The target is ribosomal RNA large subunit methyltransferase H from a Flavobacteriaceae bacterium: MKISILAIGRTDEDTINTLIDKYSKRLERFCQFEFKTLADVNRKQAVEQQKKKEAELFLKHIKKNQHIILLDERGKMFSSIEFSKWIAKKGVQSESNLIFLIGGPYGFDNSIYELNHEKISLSKMTFSHQMVRPFVIEQIYRGFSIINRLPYHHQ

The starting binder is a 126-residue nanobody: QVQLQESGGGLVQAGGSLRLSCAASGGTDGIATMAWFRQAPGKAREFAAGIIIAVGVTDYEDSVKGRFTISRDNAKNTMYLQMNSLKPEDTAVYYCAAATRVRFGPPRSVSEYKYWGKGTQVTVSS

Predicted complex (target, then binder):
């Protein structure tokens, strides 16, 4: 199983990078994992032009055999148990190459939504695109910890 | 030292049903997944059905999908295989297996399973 996460722009703070590195390393026990940042775009542009250029970056890096998951407020929300089931079912469904997209500050251009994808929401609350990075990685790790009955998740 | 004991095998006519049971005992807290494998005469041992204990996610080999149902009674540490619409091709020794690690869905490879039962014979006559 391979899980990739693509985000727009560098991670701004060392503390966020530390959390990303911590949970990325933990994930390597369960899957082939990659977190990658794409180049930030020119912020002088109109919002729609910025979104279109961000989409062009995503499209260059998405591979044909990847199952696309958008982190989107309108996506399905999960309990930790439900998310662990979702992860396990991907193996059963032969969807073994997952790519999560974290959009820029204005969300995704329509060209991204036209791709075949699933949408997942972390919360009804709004998170900065920087803070989503460690949170989604930790939630994926928690999903594997539940599947493997490790003493990380308590319910 | 996990021990697995199968029961419920036997002789049945084509189109019939059987229910296999696998009781697990001894140190079962470390088991993440359980599965049924089968070995037909002259063939390798092959995955039939599996279940992830913590979340109840199941997987099936294509030739049994829709006819076999794997389930588990958590209180009794017992796994079941309900086999319906049995065919002569289902004739095999059925083995219960358990693994301590899951990377994705239930593993399909024999080498991923640490603990094995002795097997129970299922014979489907035409």
């Amino acid at each position: 199983m391979k899980i990739s996460i693509l985000a727009i722009g560098r991670t701004d703070e060392d503390t966020i990078n530390t959390l990303i590195d911590k949970y990325s390393k933990r994930l390597e026990r369960f899957c082939q994992f990659e977190f990658k940042t794409l180049a930030d775009v020119n912020r002088k542009q109109a919002v729609e032009q910025q979104k279109k250029k961000e989409a062009e970056l995503f499209l260059k890096h998405i591979k044909k055999n990847q199952h696309i998951i958008l982190l989107d407020e309108r996506g399905k929300m999960f309990s930790s148990i439900e998310f662990s089931k979702w992860i396990a079912k991907k193996g059963v469904q032969s969807e073994s190459n997952l790519i999560f997209l974290i959009g820029g500050p204005y969300g995704f251009d329509n060209s991204i939504y036209e791709l075949n994808h699933e949408k997942i929401s972390l919360s009804k609350m709004t998170f900065s695109h920087q803070m989503v990075r460690p949170f989604v990685i930790e939630q994926i790790y928690r999903g594997f910890s539940i599947i493997n009955r490790l003493p990380y998740h308590h319910q | 030292q996990v021990q697995l004991q199968e029961s419920g095998g036997g002789l049945v006519q084509a189109g019939g049903s059987l229910r296999l049971s696998c009781a697990a005992s001894g140190g079962t807290d470390g088991i993440a997944t359980m599965a049924w494998f089968r070995q037909a005469p002259g063939k390798a041992r092959e995955f039939a059905a599996g279940i992830i204990i913590a979340v109840g996610v199941t997987d099936y080999e294509d030739s049994v999908k829709g006819r076999f149902t794997i389930s588990r009674d958590n209180a009794k540490n017992t796994m079941y295989l309900q086999m319906n619409s049995l065919k002569p091709e289902d004739t095999a020794v059925y083995y219960c297996a358990a693994a301590t690690r899951v990377r994705f869905g239930p593993p399909r490879s024999v080498s991923e399973y640490k603990y094995w039962g002795k097997g129970t014979q299922v014979t489907v006559s035409s």

The site is largely helical. The nanobody's CDR1 meets target Asn148 and Arg149, while CDR2 lies against target Lys85, Ala88, Lys89, Val92 and Ile147. CDR3 reaches across to target Met1, Arg29, Phe30 and Gly91. Numbering is sequential along each chain, with no antibody scheme applied.

Every structure and binding outcome here is computed rather than measured. Each step mutates the incumbent, meaning the best binder so far.

## Step 1

With p.Ile52Met/p.Ile53Val/p.Phe104Tyr, the binder is predicted to hold the target less firmly. In the incumbent, Ile52 rests on target Ile147, Ile53 grazes Arg149, and Phe104 sits against Met1, Lys90, Gly91 and Ser96. Tyrosine adds a hydroxyl that needs room and a partner, but the variant has no reliable pose to show whether that matters.

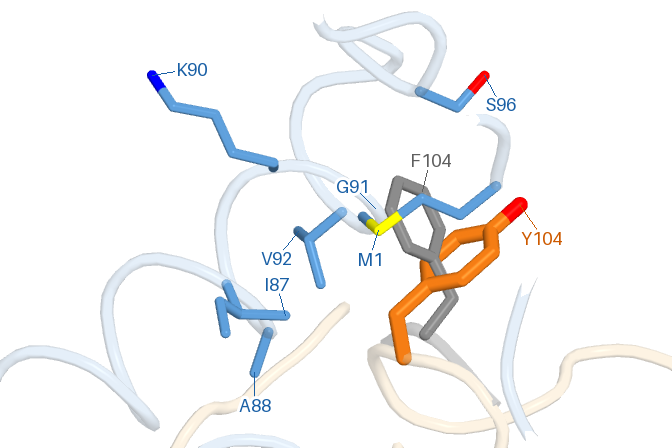
p.Phe104Tyr near target Met1, Lys90, Gly91 and Ser96, with the old side chain gray, the new one orange and target residues blue. Each close-up shows one of several predicted models, with close polar atoms joined by dashes; the description keeps to bonds found in a majority of the models.

## Step 2

I'd call p.Asp29Asn neutral for predicted binding. Either residue only brushes target Arg149 from CDR1. Removing the negative charge makes little difference, which argues against an important salt bridge. Asp29 stays.

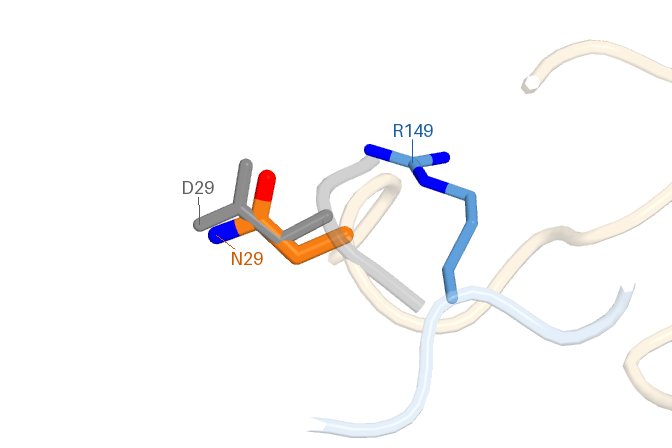
p.Asp29Asn beside target Arg149.

## Step 3

Predicted affinity for p.Ile52Met/p.Val55Tyr/p.Phe104Ile goes down sharply. A large ring replaces the valine against target Lys85, and a beta-branched side chain replaces the ring by target Met1. Either might fit badly, as might Met52, but the model cannot place this variant with confidence.

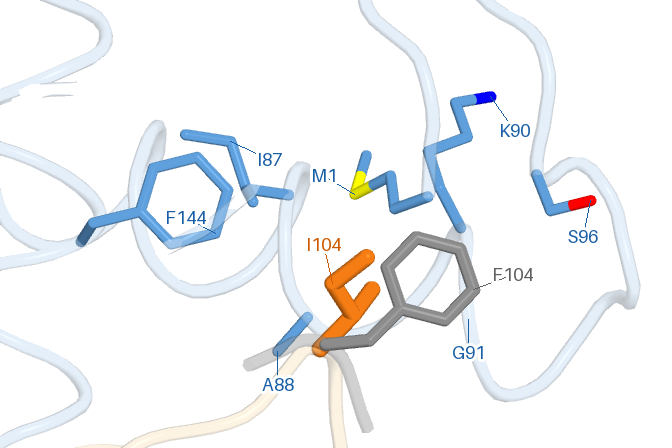
p.Phe104Ile laid onto the earlier pose, near target Met1, Ile87, Gly91 and Phe144.

## Step 4

By the model's reckoning, p.Phe104Gln is a stronger binder than the incumbent, and it takes over. Gln104 still packs against target Met1 and Gly91, and now hydrogen-bonds to their backbones. A slimmer, flexible side chain with an amide tip plausibly suits this spot better than the ring.

Elsewhere, binder Ala54 settles on target Ile146, Val55 reaches Ser84, and Arg103 bonds to the Arg29 backbone. Binder Ile52 eases off target Ile147.

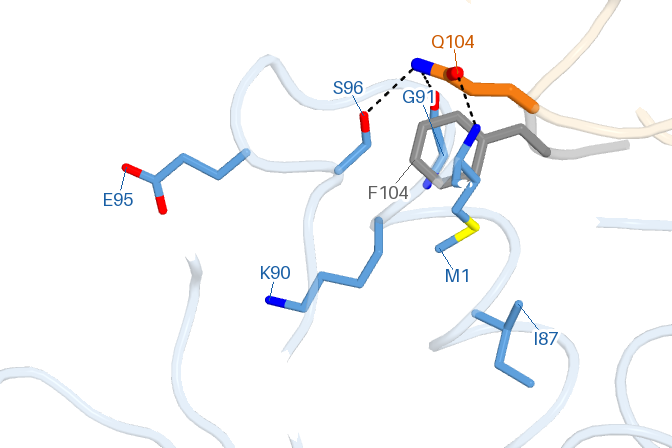
p.Phe104Gln among target Met1, Ile87, Lys90 and Gly91.

## Step 5

With p.Asp29Met/p.Thr58Pro/p.Gly105Asn, the modelled grip is far weaker. The original residues barely reach the target, Asp29 at Arg149, Thr58 at Val92, and Gly105 at Gly91 and Val92. Proline removes a backbone NH and could disturb the CDR2 strand, though without a trustworthy pose that is a guess.

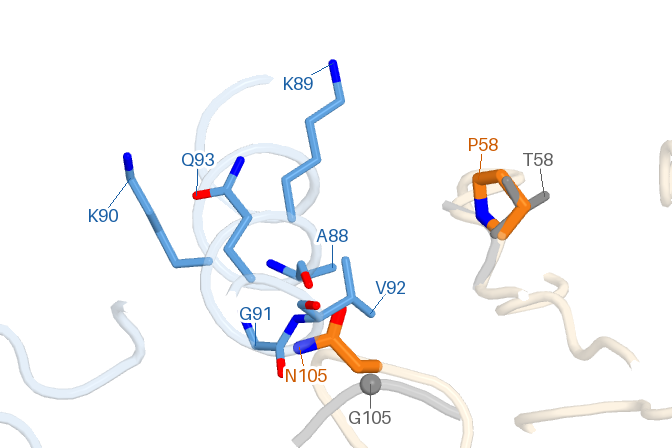
p.Gly105Asn and p.Thr58Pro laid onto the earlier pose, near target Gly91 and Val92.

## Step 6

I'd call p.Thr58Met/p.Val102Ser/p.Gln104Ser a loser for predicted binding. Ser102 keeps the backbone hydrogen bond to target Asn148 but gives up valine's packing on Ile147. Ser104 touches target Met1 without glutamine's hydrogen bonds, and binder Arg103 loses its bond to target Arg29. The serines may simply be too short. Met58, like threonine, only skims target Val92.

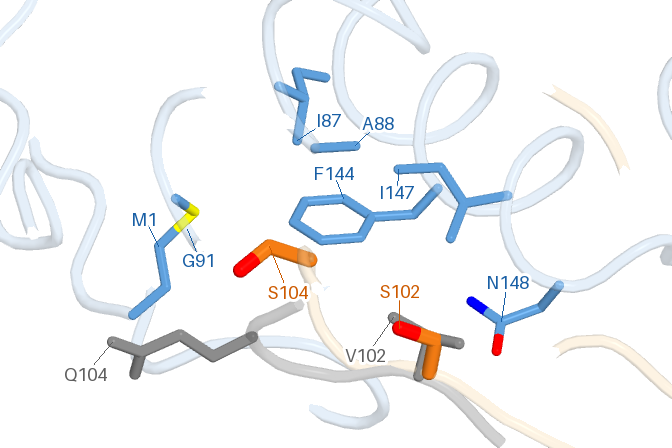
p.Gln104Ser and p.Val102Ser near target Met1, Gly91, Ile147 and Asn148.

## Step 7

Predicted affinity for p.Ala32Arg/p.Gly105Ser falls a long way, and no dependable pose emerges. Ala32 had tucked against target Asn148, so arginine would bring bulk and positive charge close to target Arg149. That seems unfavorable, but I can't separate it from the serine replacing glycine near target Gly91.

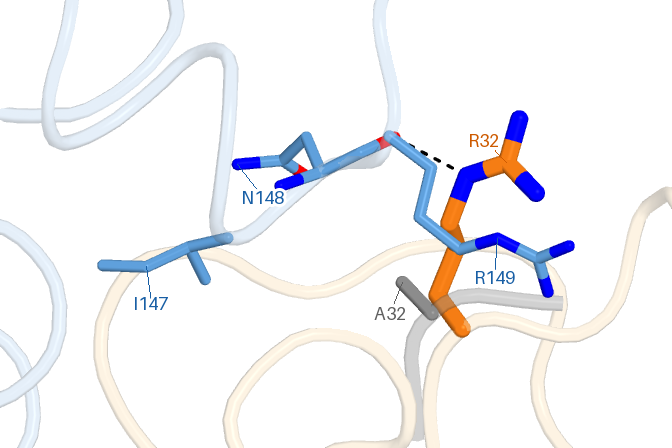
p.Ala32Arg beside target Ile147, Asn148 and Arg149.

## Step 8

The model makes p.Ala54Val/p.Val55His/p.Arg101Tyr a much weaker binder than the incumbent. Val54 still meets target Ile146, and His55 still meets Ser84 and Lys85. Tyr101 keeps a hydrogen bond to the target's Arg29 backbone and adds packing on Phe30. Binder Gln104 loses its bond to target Gly91, but the contacts hardly explain so large a drop.

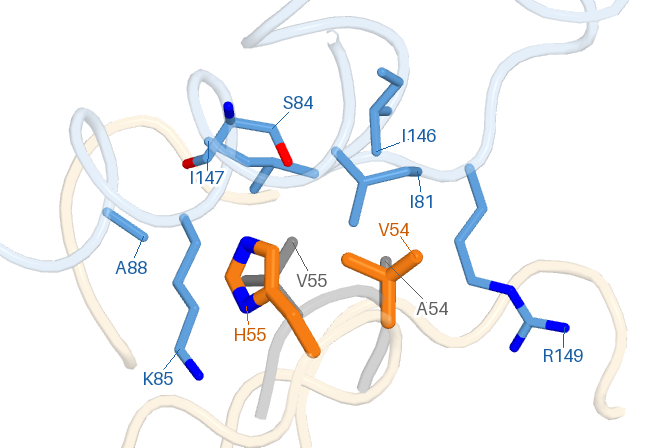
p.Val55His and p.Ala54Val near target Ser84, Lys85 and Ile146.

## Step 9

With p.Thr28Ser/p.Ile52Leu, the binder is expected to hold on less firmly. Position 28 keeps its backbone bond to target Arg149, and position 52 remains in light touch with Ala88 and Ile147. The losses come elsewhere, as binder Val55 leaves target Ser84 and Gln104 stops bonding to Gly91. Even these conservative swaps may shift how the loops sit.

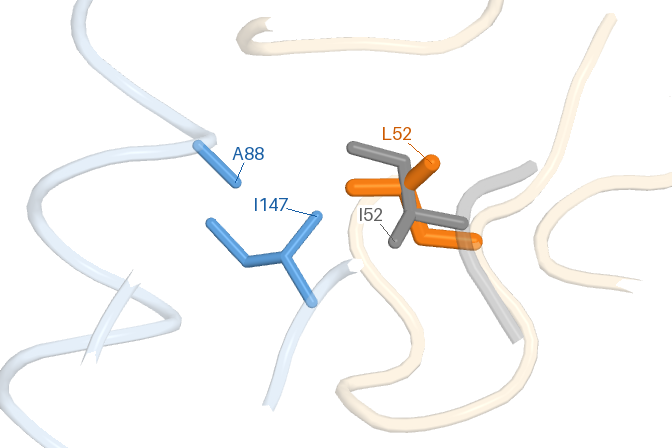
p.Ile52Leu near target Ala88 and Ile147.

## Step 10

I'd call p.Arg101Phe/p.Gln104Leu/p.Pro106Arg a winner for predicted binding, and all three mutations carry forward. Phe101 trades arginine's hydrogen bond for packing on target Arg29, Phe30 and Asn148. Leu104 nestles among target Met1, Ile87, Ala88, Gly91 and Phe144, a largely nonpolar pocket, while its backbone bonds to that of Met1.

Binder Gly105 gains a backbone bond to target Gly91, although Arg103 lets go of Arg29 and Phe30. Arg106 makes no lasting contact, where proline had grazed target Val92. Better hydrophobic burial is my likeliest explanation, but no single mutation can claim the gain.

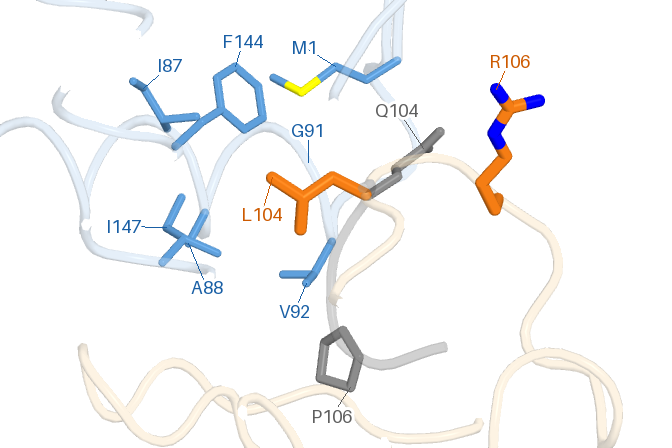
p.Gln104Leu and p.Pro106Arg with target Met1, Ile87, Ala88, Val92 and Phe144.

## Step 11

Predicted affinity for p.Val55Thr/p.Val102Ile goes down. Thr55 keeps valine's contacts with target Ser84 and Lys85, but puts a hydroxyl in place of a methyl. Ile102 retains the backbone bond to target Asn148 yet loses the packing on Ile147, and binder Leu104 slips off target Ala88. Since serine also lost Ile147, position 102 may need valine's particular shape.

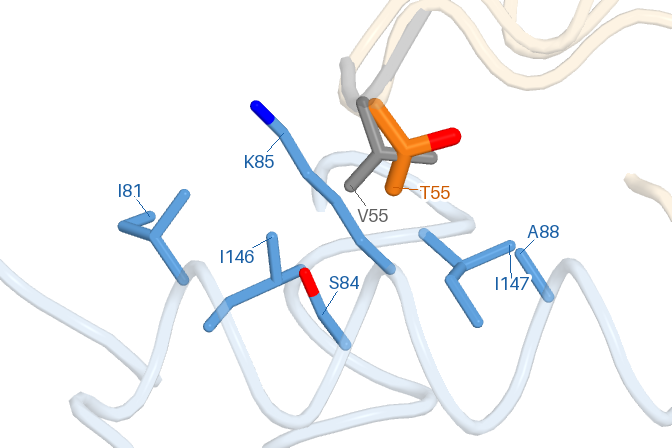
p.Val55Thr near target Ser84, Lys85 and Ala88.

## Step 12

By the model's reckoning, p.Ala54Gly/p.Val55Ile binds more weakly than the incumbent. Glycine loses alanine's light touch on target Ile146 and Ile147. Ile55 keeps target Lys85 but not Ser84, and binder Val57 comes away from target Val92. CDR2 seems to fit less snugly, and glycine may also make it floppier.

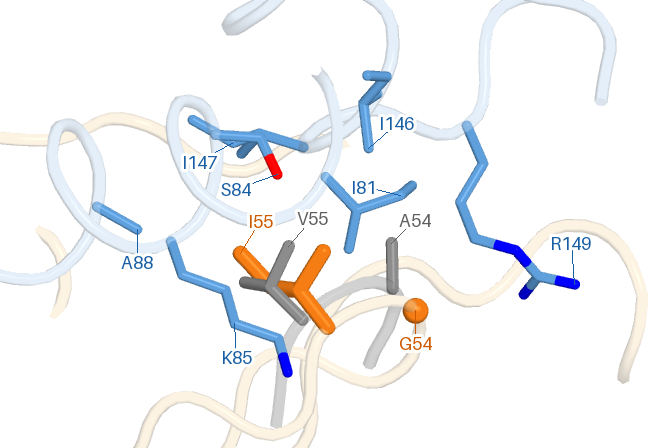
p.Val55Ile and p.Ala54Gly near target Ser84, Lys85, Ile146 and Ile147.

## Step 13

With p.Pro107Leu/p.Lys114Asp, the binder is predicted to hold the target more firmly, making this the new incumbent. Leu107 packs on target Val92, a natural nonpolar partner that proline did not steadily reach. Neither residue at 114 has a stable target contact. Its charge reversal could still help beside this lysine-rich surface, so the credit remains open.

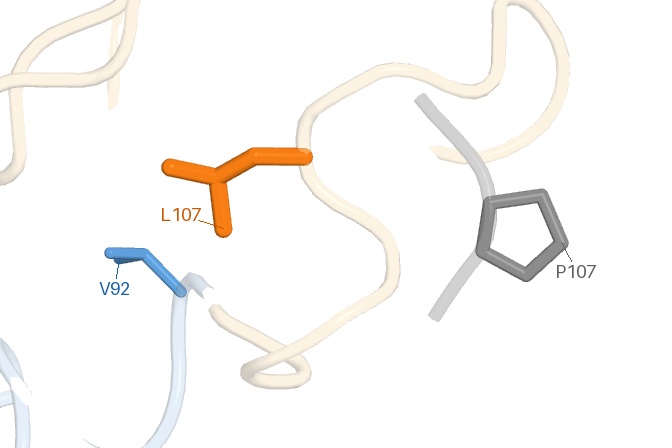
p.Pro107Leu beside target Val92, with the old binder laid onto the new pose.

## Step 14

I'd call p.Ala32Asn/p.Val102Lys/p.Leu104Thr a heavy loser for predicted binding. Lys102 loses both the packing on target Ile147 and the backbone bond to Asn148. Thr104 makes backbone bonds to target Met1 and Phe30 and still touches Phe144, but no longer packs on Ile87, Ala88, Gly91 or Ile147. Binder Gly105 also loses its bond to target Gly91, while Asn32 changes little. The new bonds apparently cannot make up for the lost packing.

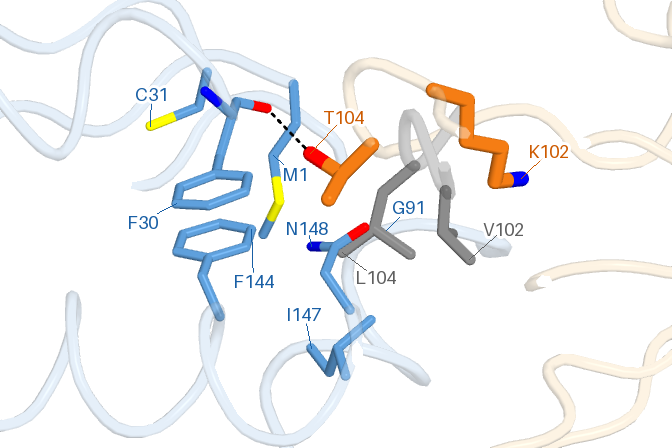
p.Leu104Thr and p.Val102Lys near target Met1, Phe30, Phe144, Ile147 and Asn148.

## Step 15

Predicted affinity for p.Thr33Ser/p.Gly105Asp/p.Ser109Lys goes up, and the whole set is kept. Asp105 hydrogen-bonds to the backbone of target Met1, replacing glycine's backbone bond to Gly91, while binder Leu104 stops packing on Met1. A carboxylate is a good acceptor and may anchor this edge of the site. Positions 33 and 109 have no consistent target contact before or after, though they could act indirectly.

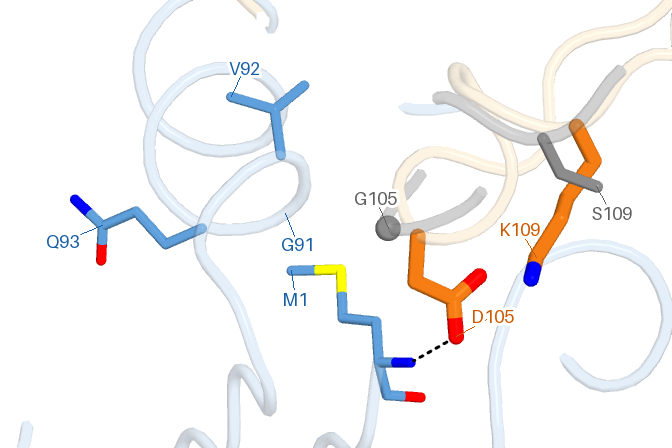
p.Gly105Asp and p.Ser109Lys with target Met1, Gly91 and Val92.

## Step 16

The model rates p.Ile52Val/p.Leu107Tyr a weaker binder than the incumbent. Tyr107 packs on target Val92, which leucine by now only brushes. The shorter Val52 loses its faint contacts with target Ala88 and Val92. Binder Ala32 leaves target Asn148 and Leu104 leaves Phe144, losses that may outweigh the added contact at the rim.

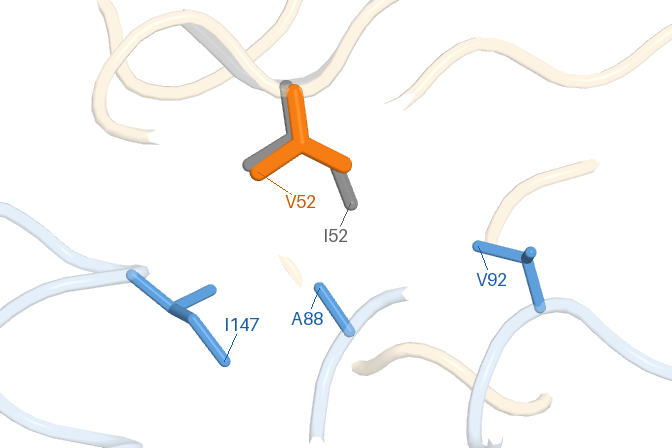
p.Ile52Val near target Ala88, Val92 and Ile147.

## Step 17

With p.Thr28Val/p.Asp29Tyr/p.Ala32Leu, the computed hold on the target weakens. Leu32 packs on target Arg149 as well as Asn148, while Val28 drifts out of contact. The backbone bonds to target Arg149 from binder positions 29 and 31 both disappear, and Ala54 shifts from target Ile146 to Ile147. I suspect the added bulk displaces CDR1.

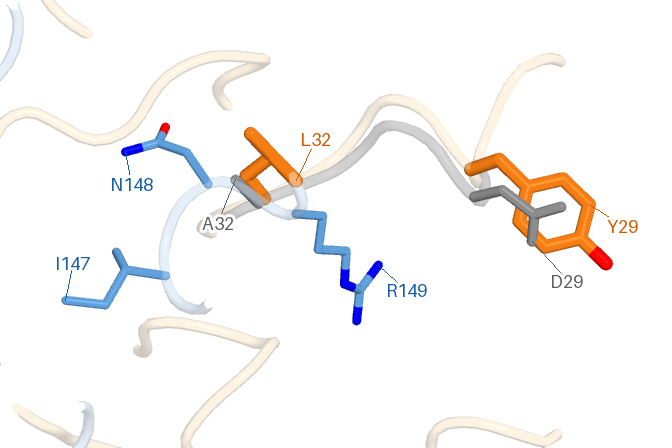
p.Ala32Leu and p.Asp29Tyr beside target Ile147, Asn148 and Arg149.

## Step 18

I'd call p.Ala54Lys/p.Leu107Gln a loser for predicted binding. Lys54 packs on target Ile146 as alanine did, Gln107 still skims Val92, and binder Asp105 even gains packing on target Met1. The contacts don't account for the decline, though a positive charge near target Arg149 could be costly.

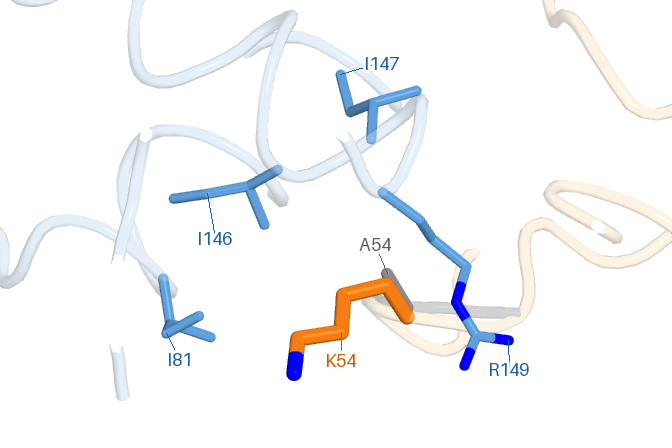
p.Ala54Lys near target Ile81, Ile146, Ile147 and Arg149.

## The resulting design

The best design overall comes from step 15. It has a confidently modelled interface and far better predicted binding than the start. It carries p.Thr33Ser/p.Arg101Phe/p.Phe104Leu/p.Gly105Asp/p.Pro106Arg/p.Pro107Leu/p.Ser109Lys/p.Lys114Asp.

Its sequence is: QVQLQESGGGLVQAGGSLRLSCAASGGTDGIASMAWFRQAPGKAREFAAGIIIAVGVTDYEDSVKGRFTISRDNAKNTMYLQMNSLKPEDTAVYYCAAATFVRLDRLRKVSEYDYWGKGTQVTVSS

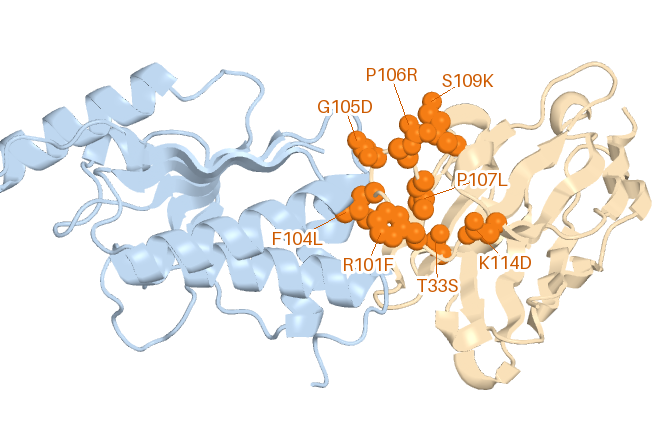
The final complex, with the target pale blue, the binder pale orange and side chains that differ from the start as orange spheres.

## What this target wants

The predictions favor a well-fitted nonpolar core in CDR3. Binder Leu104 sits among target Ile87, Ala88, Gly91, Phe144 and Ile147. Glutamine also improves on the original ring there, suggesting that medium length without beta branching matters. Val102 covers target Ile147 and bonds through its backbone to Asn148, while the Phe101 ring rests on Arg29, Phe30 and Asn148. At the edge, Asp105 offers an acceptor to the target's Met1 backbone.

In CDR2, the predictions favor keeping Ile52 and the compact Ala54, Val55 and Val57. Those last three cover target Ile146, Ser84, Lys85, Ala88, Lys89 and Val92, with binder Asp59 also against Val92. In CDR1, they favor a small Ala32 on target Asn148, with the backbones of binder residues 29 and 31 free to bond to Arg149.

The changes to be wary of are extra bulk at 32 or 54, replacements for valine at 55 or 102, and aromatic, short polar or beta-branched residues at 104. That evidence comes mostly from combined mutations, so it is firmer for the overall pattern than for any one substitution.